# Shaping a nanobody against a Sinorhizobium DUF1476 protein

The surface this nanobody covers is mostly helical, with a tryptophan and small hydrophobic side chains lying among charged ones, and a loop alongside. It belongs to a DUF1476 domain-containing protein from Sinorhizobium.

The target sequence: MELTEREKALEERYILDFERSLRVRERRDSLFAGWAARALDRADATAYADEIADAGRAEAGDDDVLRKVLRDFESAGIPATREQLQEKMRALLFVAAEQLDAESTEARR

The starting nanobody, 120 residues long: QVKLQQSGGGLVQPGGSLRLSCAASESIASIDTSGWYRQAPGNQRELVATITFGGKLNYADSVKGRFTISRDNAKNTVYLQMNNLEPGDTAVYYCNLRERFTEYNVLDYWGQGTQVTVSS

Predicted structure:
């Protein structure tokens, strides 16, 4: 069965919106990992970013990432609350979206 | 690893203008506060201007109305527009980017310094 042209266009829009949401979240997690690695004074920020990406693959991804960073901060003696880390992740999601939007606008030029 | 590259200084007559730039080598999405400081020979480094992530501005009394701090996040750059310069503005100007992790844990990034000389 073949889709109509309208159905194909809506499906393509949905796929593009979904792919963008994944890129925004991935960018956010990368920004968060960098921030956390600097706070932890990690010499290998790339390795920490991989640890964050691995934590984020669980079905409750944000919860697993938050728990991991909270544990790492506690182990390093850095006082932080879950609410503070959540607020940081929310702020970085906005930054990630703005960065990707700016990159898309430059690419279209 | 992150480096700040400053530019825009020089020699200028009283009443003149200069625009200082401070470009970061990569994006630091989590900068809490950006600022400019200056140090004249024989003096301690003093705050000139700061801008927070939320856009709150702070200026030293001696530069209010003459200097404007701004930032361009797309270019990872902080600016200081200096108008109506006076001989007392002669100093080495340093940019600072501050990243805050907790109330008590911060990381400061400093530029290399840019000489500004105001002389007739």
């Amino acid at each position: 069965m073949e889709l109509t042209e309208r159905e194909k266009a809506l499906e393509e829009r949905y796929i593009l919106d979904f792919e963008r949401s994944l890129r925004v979240r991935e960018r956010r997690d990368s920004l968060f990992a960098g921030w956390a690695a600097r706070a932890l004074d990690r010499a290998d920020a790339t390795a920490y970013a991989d640890e964050i990406a691995d934590a984020g693959r669980a079905e409750a991804g944000d919860d697993d990432v938050l728990r991991k960073v909270l544990r790492d901060f506690e182990s390093a003696g850095i006082p932080a609350t879950r609410e503070q880390l959540q607020e940081k992740m929310r702020a970085l999601l906005f930054v990630a979206a703005e960065q990707l939007d700016a990159e898309s606008t430059e690419a279209r030029r | 690893q992150v480096k700040l590259q400053q530019s825009g200084g020089g020699l200028v007559q009283p009443g003149g203008s200069l625009r200082l730039s401070c470009a970061a080598s990569e994006s630091i999405a989590s900068i809490d506060t950006s600022g400019w400081y200056r140090q004249a020979p024989g003096n301690q480094r003093e705050l000139v201007a700061t801008i927070t992530f939320g856009g709150k501005l702070n200026y030293a009394d001696s530069v209010k109305g003459r200097f404007t701090i701004s930032r361009d996040n797309a270019k990872n750059t902080v600016y200081l527009q200096m108008n109506n310069l006076e001989p007392g503005d002669t100093a080495v100007y340093y940019c600072n980017l501050r990243e805050r992790f907790t109330e008590y844990n911060v990381l400061d990034y400093w530029g290399q310094g840019t000489q500004v000389t105001v002389s007739s």

Every structure and binding outcome here is computed rather than measured. Residues are numbered sequentially along each chain, not by an antibody scheme.

At the start, the binder's CDR1 loop rests Ala29 against target Leu31, while its Ser30 touches target Trp35 and hydrogen-bonds to Arg38. In CDR3, Glu99 lies against the same pair and forms a salt bridge with Arg38. Binder Arg100 makes a backbone hydrogen bond to target Trp35, and binder Phe101 covers target Trp35, Arg38 and Ala39.

Each design edits the template, meaning the best binder so far.

## 1. Phe53Leu + Tyr104Asp

Is Phe53Leu + Tyr104Asp good or bad for predicted binding? Good, and this becomes the template.

In CDR2, Leu53 reaches target Ala91, where phenylalanine had no lasting contact. Binder position 104, in CDR3, has no stable partner before or after. Elsewhere, binder Asp32 gains a salt bridge to target Lys88, Asn73 a hydrogen bond to target Glu98, and Thr102 contact with target Pro79. Leucine may let the binder settle closer, but neither edit can take sole credit.

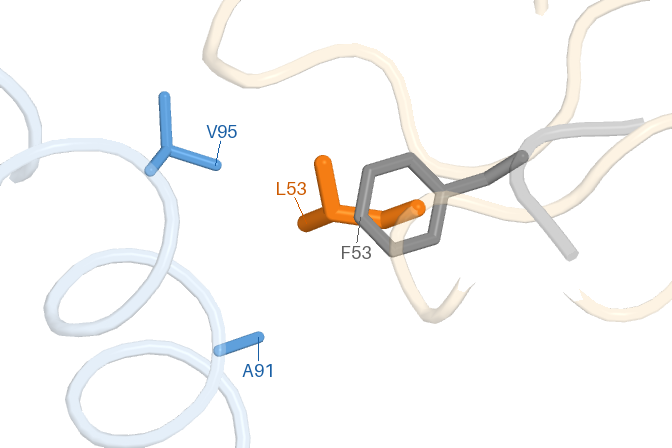
Phe53Leu near target Ala91 and Val95, with the old side chain gray, the new one orange and target residues blue. The close-ups each come from a single predicted structure, whose polar contacts are dashed; only those that persist from model to model count as bonds in the text.

## 2. Phe101Val

Is predicted binding worse or better with Phe101Val? Worse, so Phe101 stays.

Valine keeps target Trp35 and Ala39 but misses Arg38. Binder Ala29, Ser30 and Leu53 also lose their packing, and new polar contacts from binder Gln1 and Glu26 do not compensate. The broad ring probably helps seat the other loops.

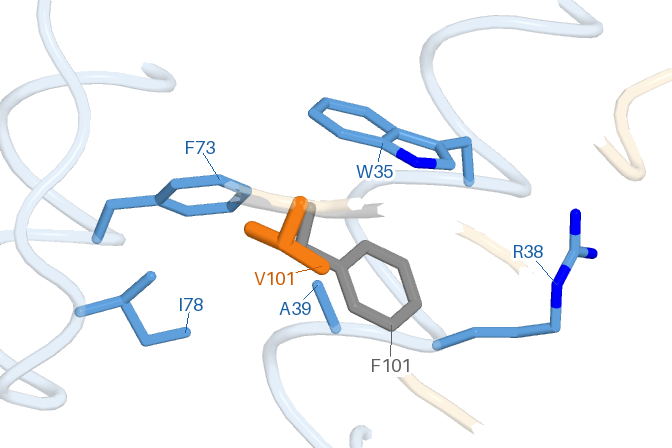
Phe101Val beside target Trp35, Arg38 and Ala39.

## 3. Asp32Ala + Phe101Tyr

Does Asp32Ala + Phe101Tyr help or hurt? It hurts predicted binding badly, and neither edit is kept.

Alanine removes the CDR1 charge that paired with target Lys88, while tyrosine adds a hydroxyl to the ring beside target Trp35. No reliable bound arrangement emerges. The missing salt bridge is a plausible cause, though the paired edits leave that uncertain.

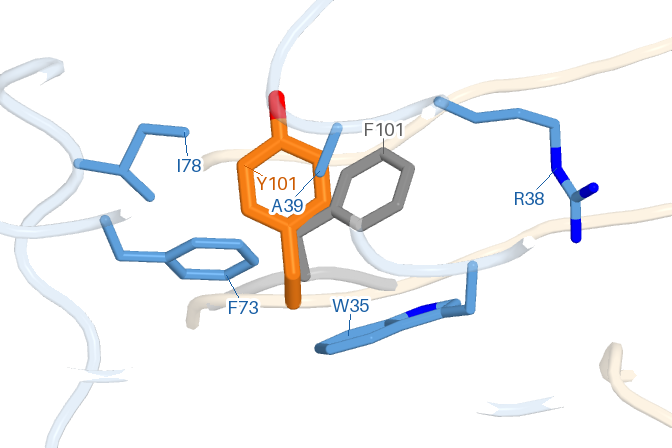
Phe101Tyr with target Trp35, Arg38 and Phe73.

## 4. Phe101Ile + Thr102Tyr

Does Phe101Ile + Thr102Tyr weaken the interaction? Yes, it is predicted to, and the template stands.

Ile101 holds target Trp35 and Ala39 but loses Arg38. Tyr102 adds target Ile78 to the Pro79 contact, yet the binder shifts, and its Ala29, Ser30 and Leu53 lose their packing. Those losses also followed Phe101Val, which suggests the missing ring at 101 contributes.

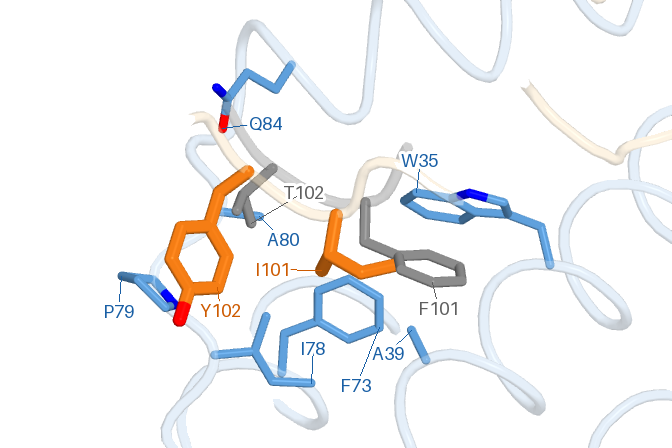
Phe101Ile + Thr102Tyr near target Trp35, Ala39, Ile78 and Pro79.

## 5. Thr102Ala

Does predicted binding survive Thr102Ala intact? Yes, and it improves, so Ala102 joins the template.

Threonine touched target Pro79, whereas alanine meets both Pro79 and Ala80. Trimming the branched, polar side chain to a methyl group probably lets CDR3 nestle closer to this target loop.

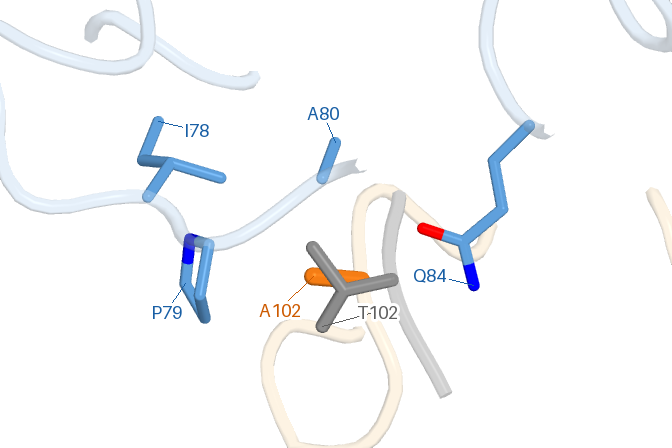
Thr102Ala beside target Ile78, Pro79 and Ala80.

## 6. Leu53Ile

Which is predicted to bind more strongly, Leu53Ile or the template? The variant appears stronger and becomes the template.

Isoleucine keeps target Ala91 and adds Val95, one helical turn along. Leucine and isoleucine are the same size, so the gain probably comes from shape: branching nearer the backbone seems to suit this hydrophobic patch.

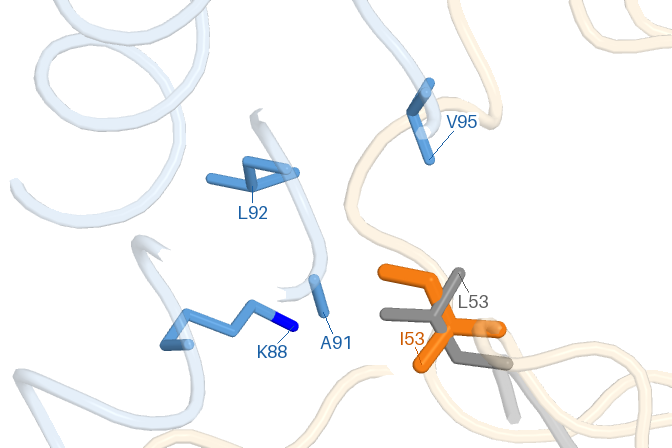
Leu53Ile facing target Ala91, Leu92 and Val95.

## 7. Ile53Thr

Is Ile53Thr good or bad for binding? Very bad, by prediction, so Ile53 stays.

Threonine branches like isoleucine but is shorter and polar, and it holds neither target Ala91 nor Val95. The binder's framework residue Asn73 also slips off Val95, and its Glu99 off target Trp35. New contacts with target Gln99 and Ile78 fail to compensate. The patch appears to need more nonpolar surface than threonine offers.

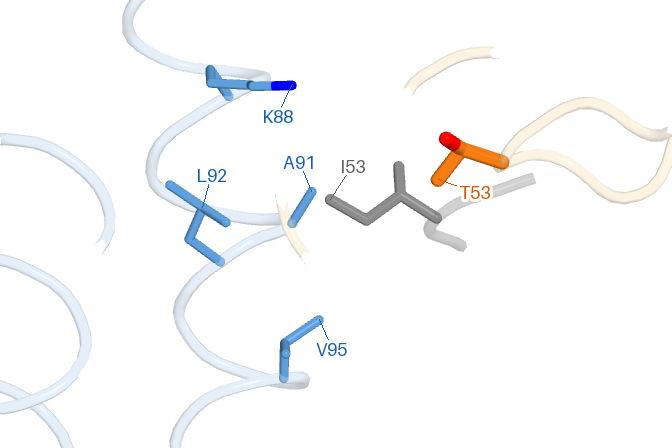
Ile53Thr facing target Ala91 and Val95.

## 8. Ala102Leu

Is binding expected to be worse or better with Ala102Leu? Much worse, and the edit is dropped.

Alanine sat against target Pro79 and Ala80, but with leucine the binder cannot be placed with confidence. Crowding at the target loop is a reasonable guess, although there are no dependable contacts to confirm it.

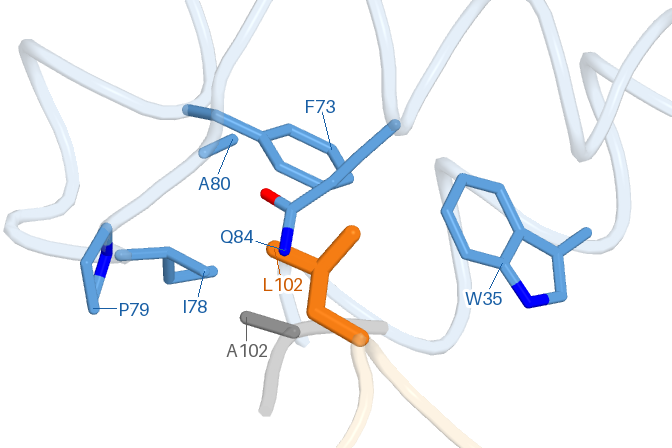
Ala102Leu near target Ile78, Pro79 and Ala80.

## 9. Arg100Glu + Phe101Leu

Does Arg100Glu + Phe101Leu help or hurt? It hurts modelled binding, so the template is unchanged.

Glu100 keeps the backbone hydrogen bond to target Trp35 despite the reversed charge. Leu101 touches target Arg38 and Ala39 but leaves Trp35, and binder Ala102 lifts off the target loop. The contacts point toward the lost ring, though the charge may matter too.

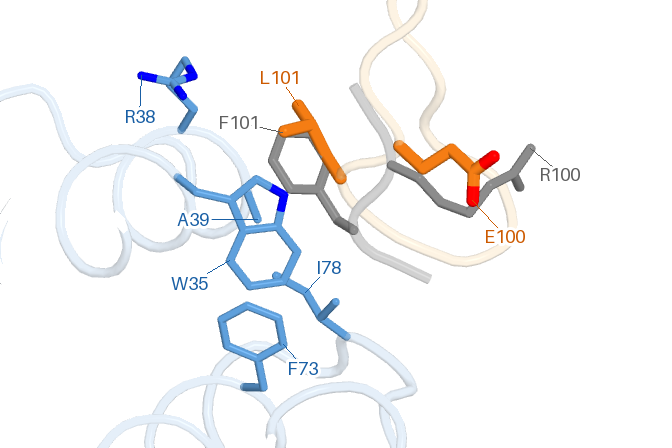
Arg100Glu + Phe101Leu beside target Trp35, Arg38 and Ala39.

## 10. Ala102Asp

Does Ala102Asp weaken the predicted interaction? Yes, it does, and alanine is retained.

Aspartate still meets target Pro79 but misses Ala80, just as threonine did. Its carboxylate gains no salt bridge or hydrogen bond, so it probably pays a price for sitting beside these nonpolar side chains.

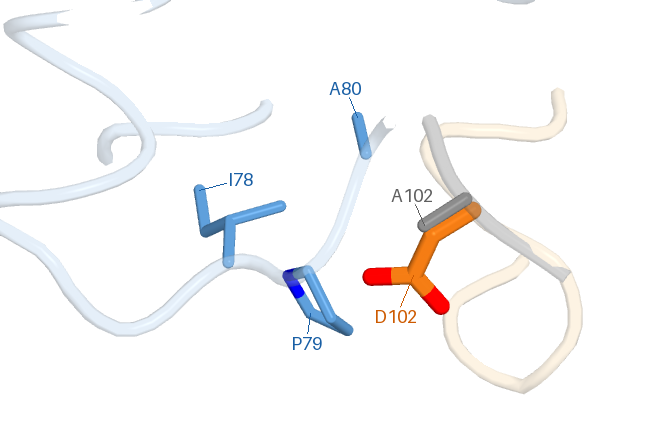
Ala102Asp next to target Ile78, Pro79 and Ala80.

## 11. Arg100Ser + Phe101Tyr

Does binding survive Arg100Ser + Phe101Tyr intact? Yes, it is predicted to be about the same, and the template stays.

Ser100 only grazes target Trp35, losing the backbone hydrogen bond. Tyr101 gives up target Arg38 but lies against Trp35, Ala39 and Phe73 and hydrogen-bonds to Trp35's backbone. Binder Asp32, Asn105 and Leu107 gain contacts while Ala29 and Asn73 lose theirs, apparently an even trade. Tyrosine's acceptability here casts more suspicion on Asp32Ala in design 3.

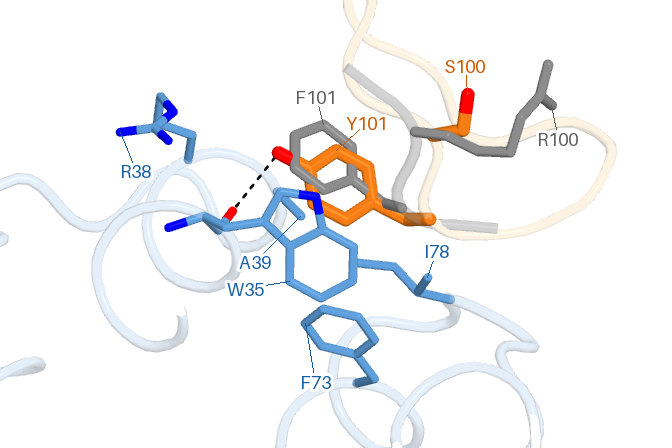
Arg100Ser + Phe101Tyr with target Trp35, Ala39 and Phe73.

## 12. Ala102Met

Which binds more strongly in the prediction, Ala102Met or the template? The template, by a wide margin, so it remains.

Replacing the methyl group against target Pro79 and Ala80 with methionine leaves no trustworthy docked structure. A flexible, unbranched chain thus fails much as leucine did, suggesting that size is the problem.

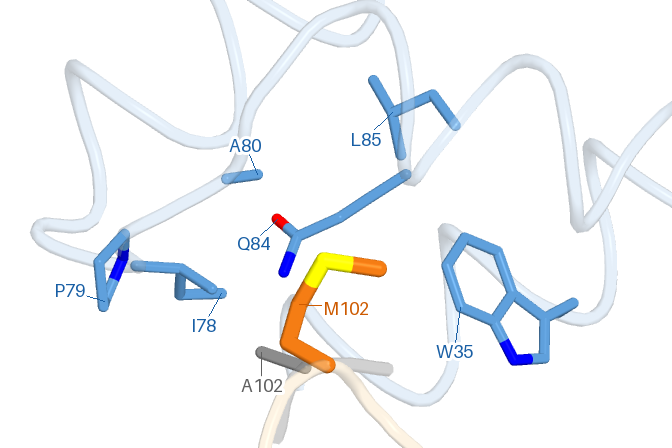
Ala102Met near target Pro79, Ala80 and Gln84.

## 13. Glu99Ser

Is Glu99Ser good or bad for computed binding? Very bad, and Glu99 is kept.

Short, uncharged serine loses the salt bridge to target Arg38 and scarcely reaches Trp35. The binder moves, giving up contacts at target Leu31, Ala91 and Val95. Glutamate seems to be an anchor, pairing its charge with the arginine while its carbon chain lies along the tryptophan.

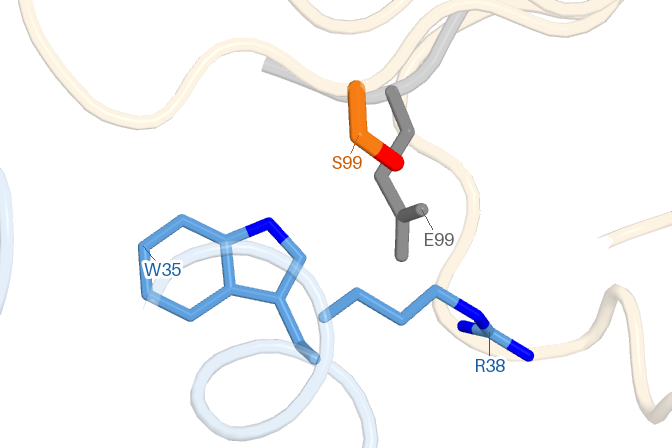
Glu99Ser beside target Trp35 and Arg38.

## 14. Ile53Phe + Asn105Leu

Is predicted binding worse or better with Ile53Phe + Asn105Leu? Far worse, and both edits are discarded.

Phe53 still meets target Ala91 and Val95, and Leu105 in CDR3 rests on target Ile78, which asparagine only brushed. However, binder Glu99 and Arg100 lose their hold on target Trp35, and binder Ala102 leaves target Ala80. Either edit might lever CDR3 out of place, even though each looks comfortable locally.

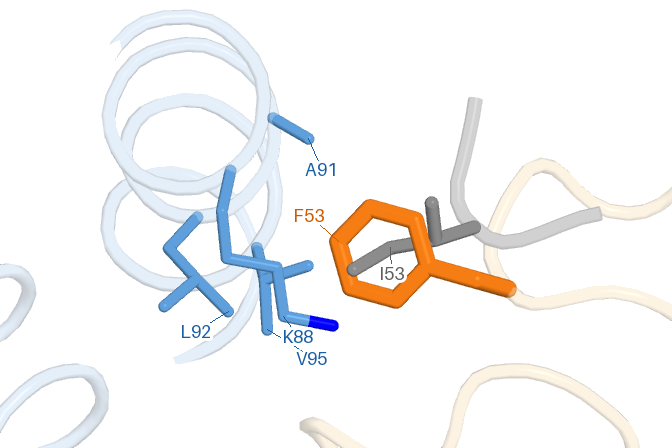
Ile53Phe facing target Ala91 and Val95.

## 15. Ala29Arg

Does Ala29Arg help or hurt? It is predicted to hurt, so Ala29 stays.

Alanine sat against target Leu31, whereas arginine merely skims Leu31, Val95 and Gln99. A long, charged side chain seems a poor substitute for that compact hydrophobic contact, even with binder Asn105 now reaching target Ile78.

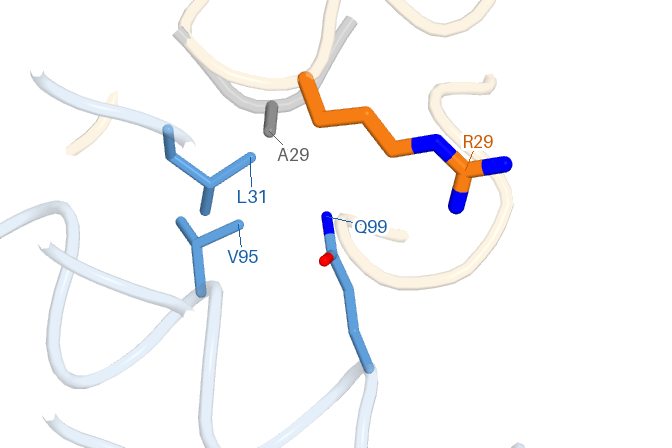
Ala29Arg near target Leu31, Val95 and Gln99.

## 16. Phe101Val

Does Phe101Val weaken the interaction now that the template carries Ile53 and Ala102? Yes, the predicted loss is large, and the edit is dropped.

Valine touches target Trp35, Ala39 and now Phe73, but again misses Arg38. Binder Ala29 and Ser30 lose their packing, as does Asn73. Gains elsewhere apparently cannot replace the ring.

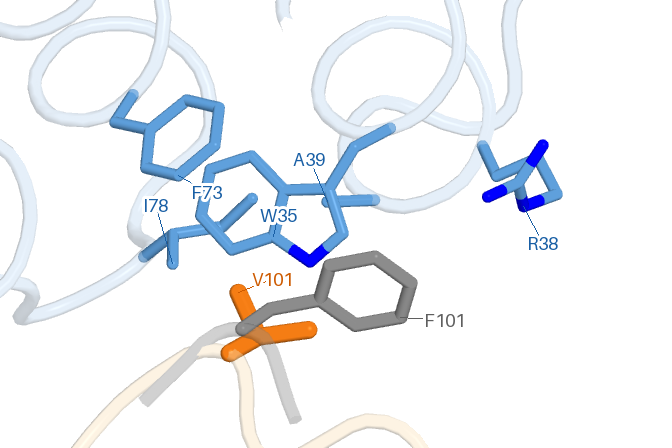
Phe101Val among target Trp35, Ala39 and Phe73.

## 17. Phe101Ile

Does predicted binding survive Phe101Ile intact? No, it weakens sharply, and the template stands.

Isoleucine likewise trades target Arg38 for Phe73 while keeping Trp35 and Ala39. Binder Asn73 loses target Val95 and Glu98, and binder Arg100 loses its backbone bond to Trp35. Hydrophobicity alone seems insufficient here, and a flat aromatic shape is probably what counts.

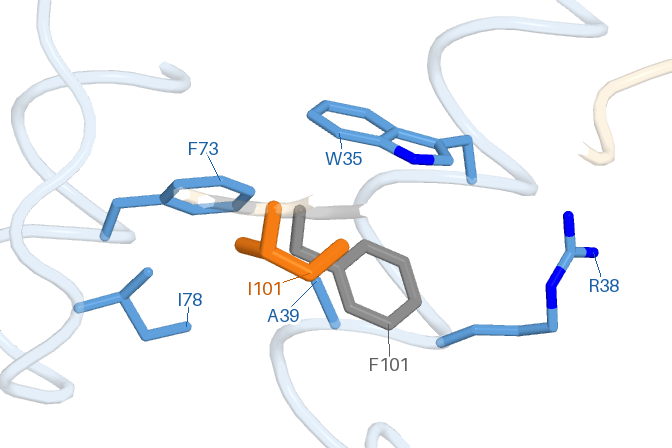
Phe101Ile among target Trp35, Arg38, Ala39 and Phe73.

## What this target wants

The best design carries Phe53Ile + Thr102Ala + Tyr104Asp and is predicted to bind far better than the start. Asp104 is never tested alone and has no stable target contact, so its contribution is unknown.

The final sequence: QVKLQQSGGGLVQPGGSLRLSCAASESIASIDTSGWYRQAPGNQRELVATITIGGKLNYADSVKGRFTISRDNAKNTVYLQMNNLEPGDTAVYYCNLRERFAEDNVLDYWGQGTQVTVSS

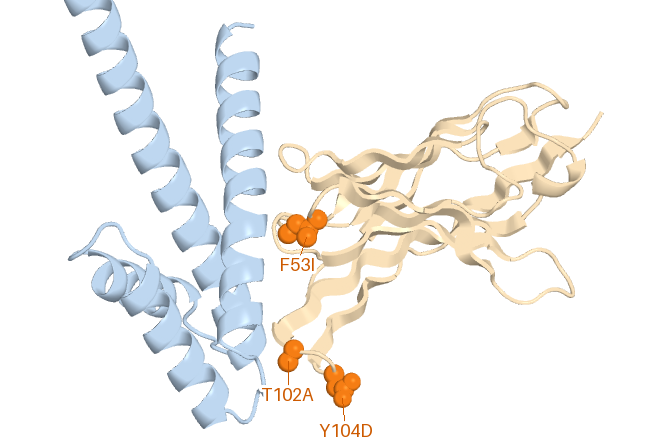
The whole final complex, with the target pale blue, the binder pale orange and side chains that differ from the start as orange spheres.

The predictions favor a binder anchored on target Trp35 and Arg38 by glutamate at 99 and an aromatic ring at 101, supported by its Ser30 and the backbone at 100. Phenylalanine serves well at 101, and tyrosine is tolerated alongside Arg100Ser.

Around that anchor, they favor isoleucine at binder position 53 for target Ala91 and Val95, alanine at 102 for target Pro79 and Ala80, and alanine at 29 for target Leu31. Binder Asp32 and Asn73 look worth keeping for their polar links to target Lys88 and Glu98, though neither is tested in isolation.

The predictions discourage aliphatic replacements at binder position 101, bulk or negative charge at 102, a small polar residue at 53 or 99, and arginine at 29. They also tend to disfavor edits that win a local contact while loosening the rest of the interface.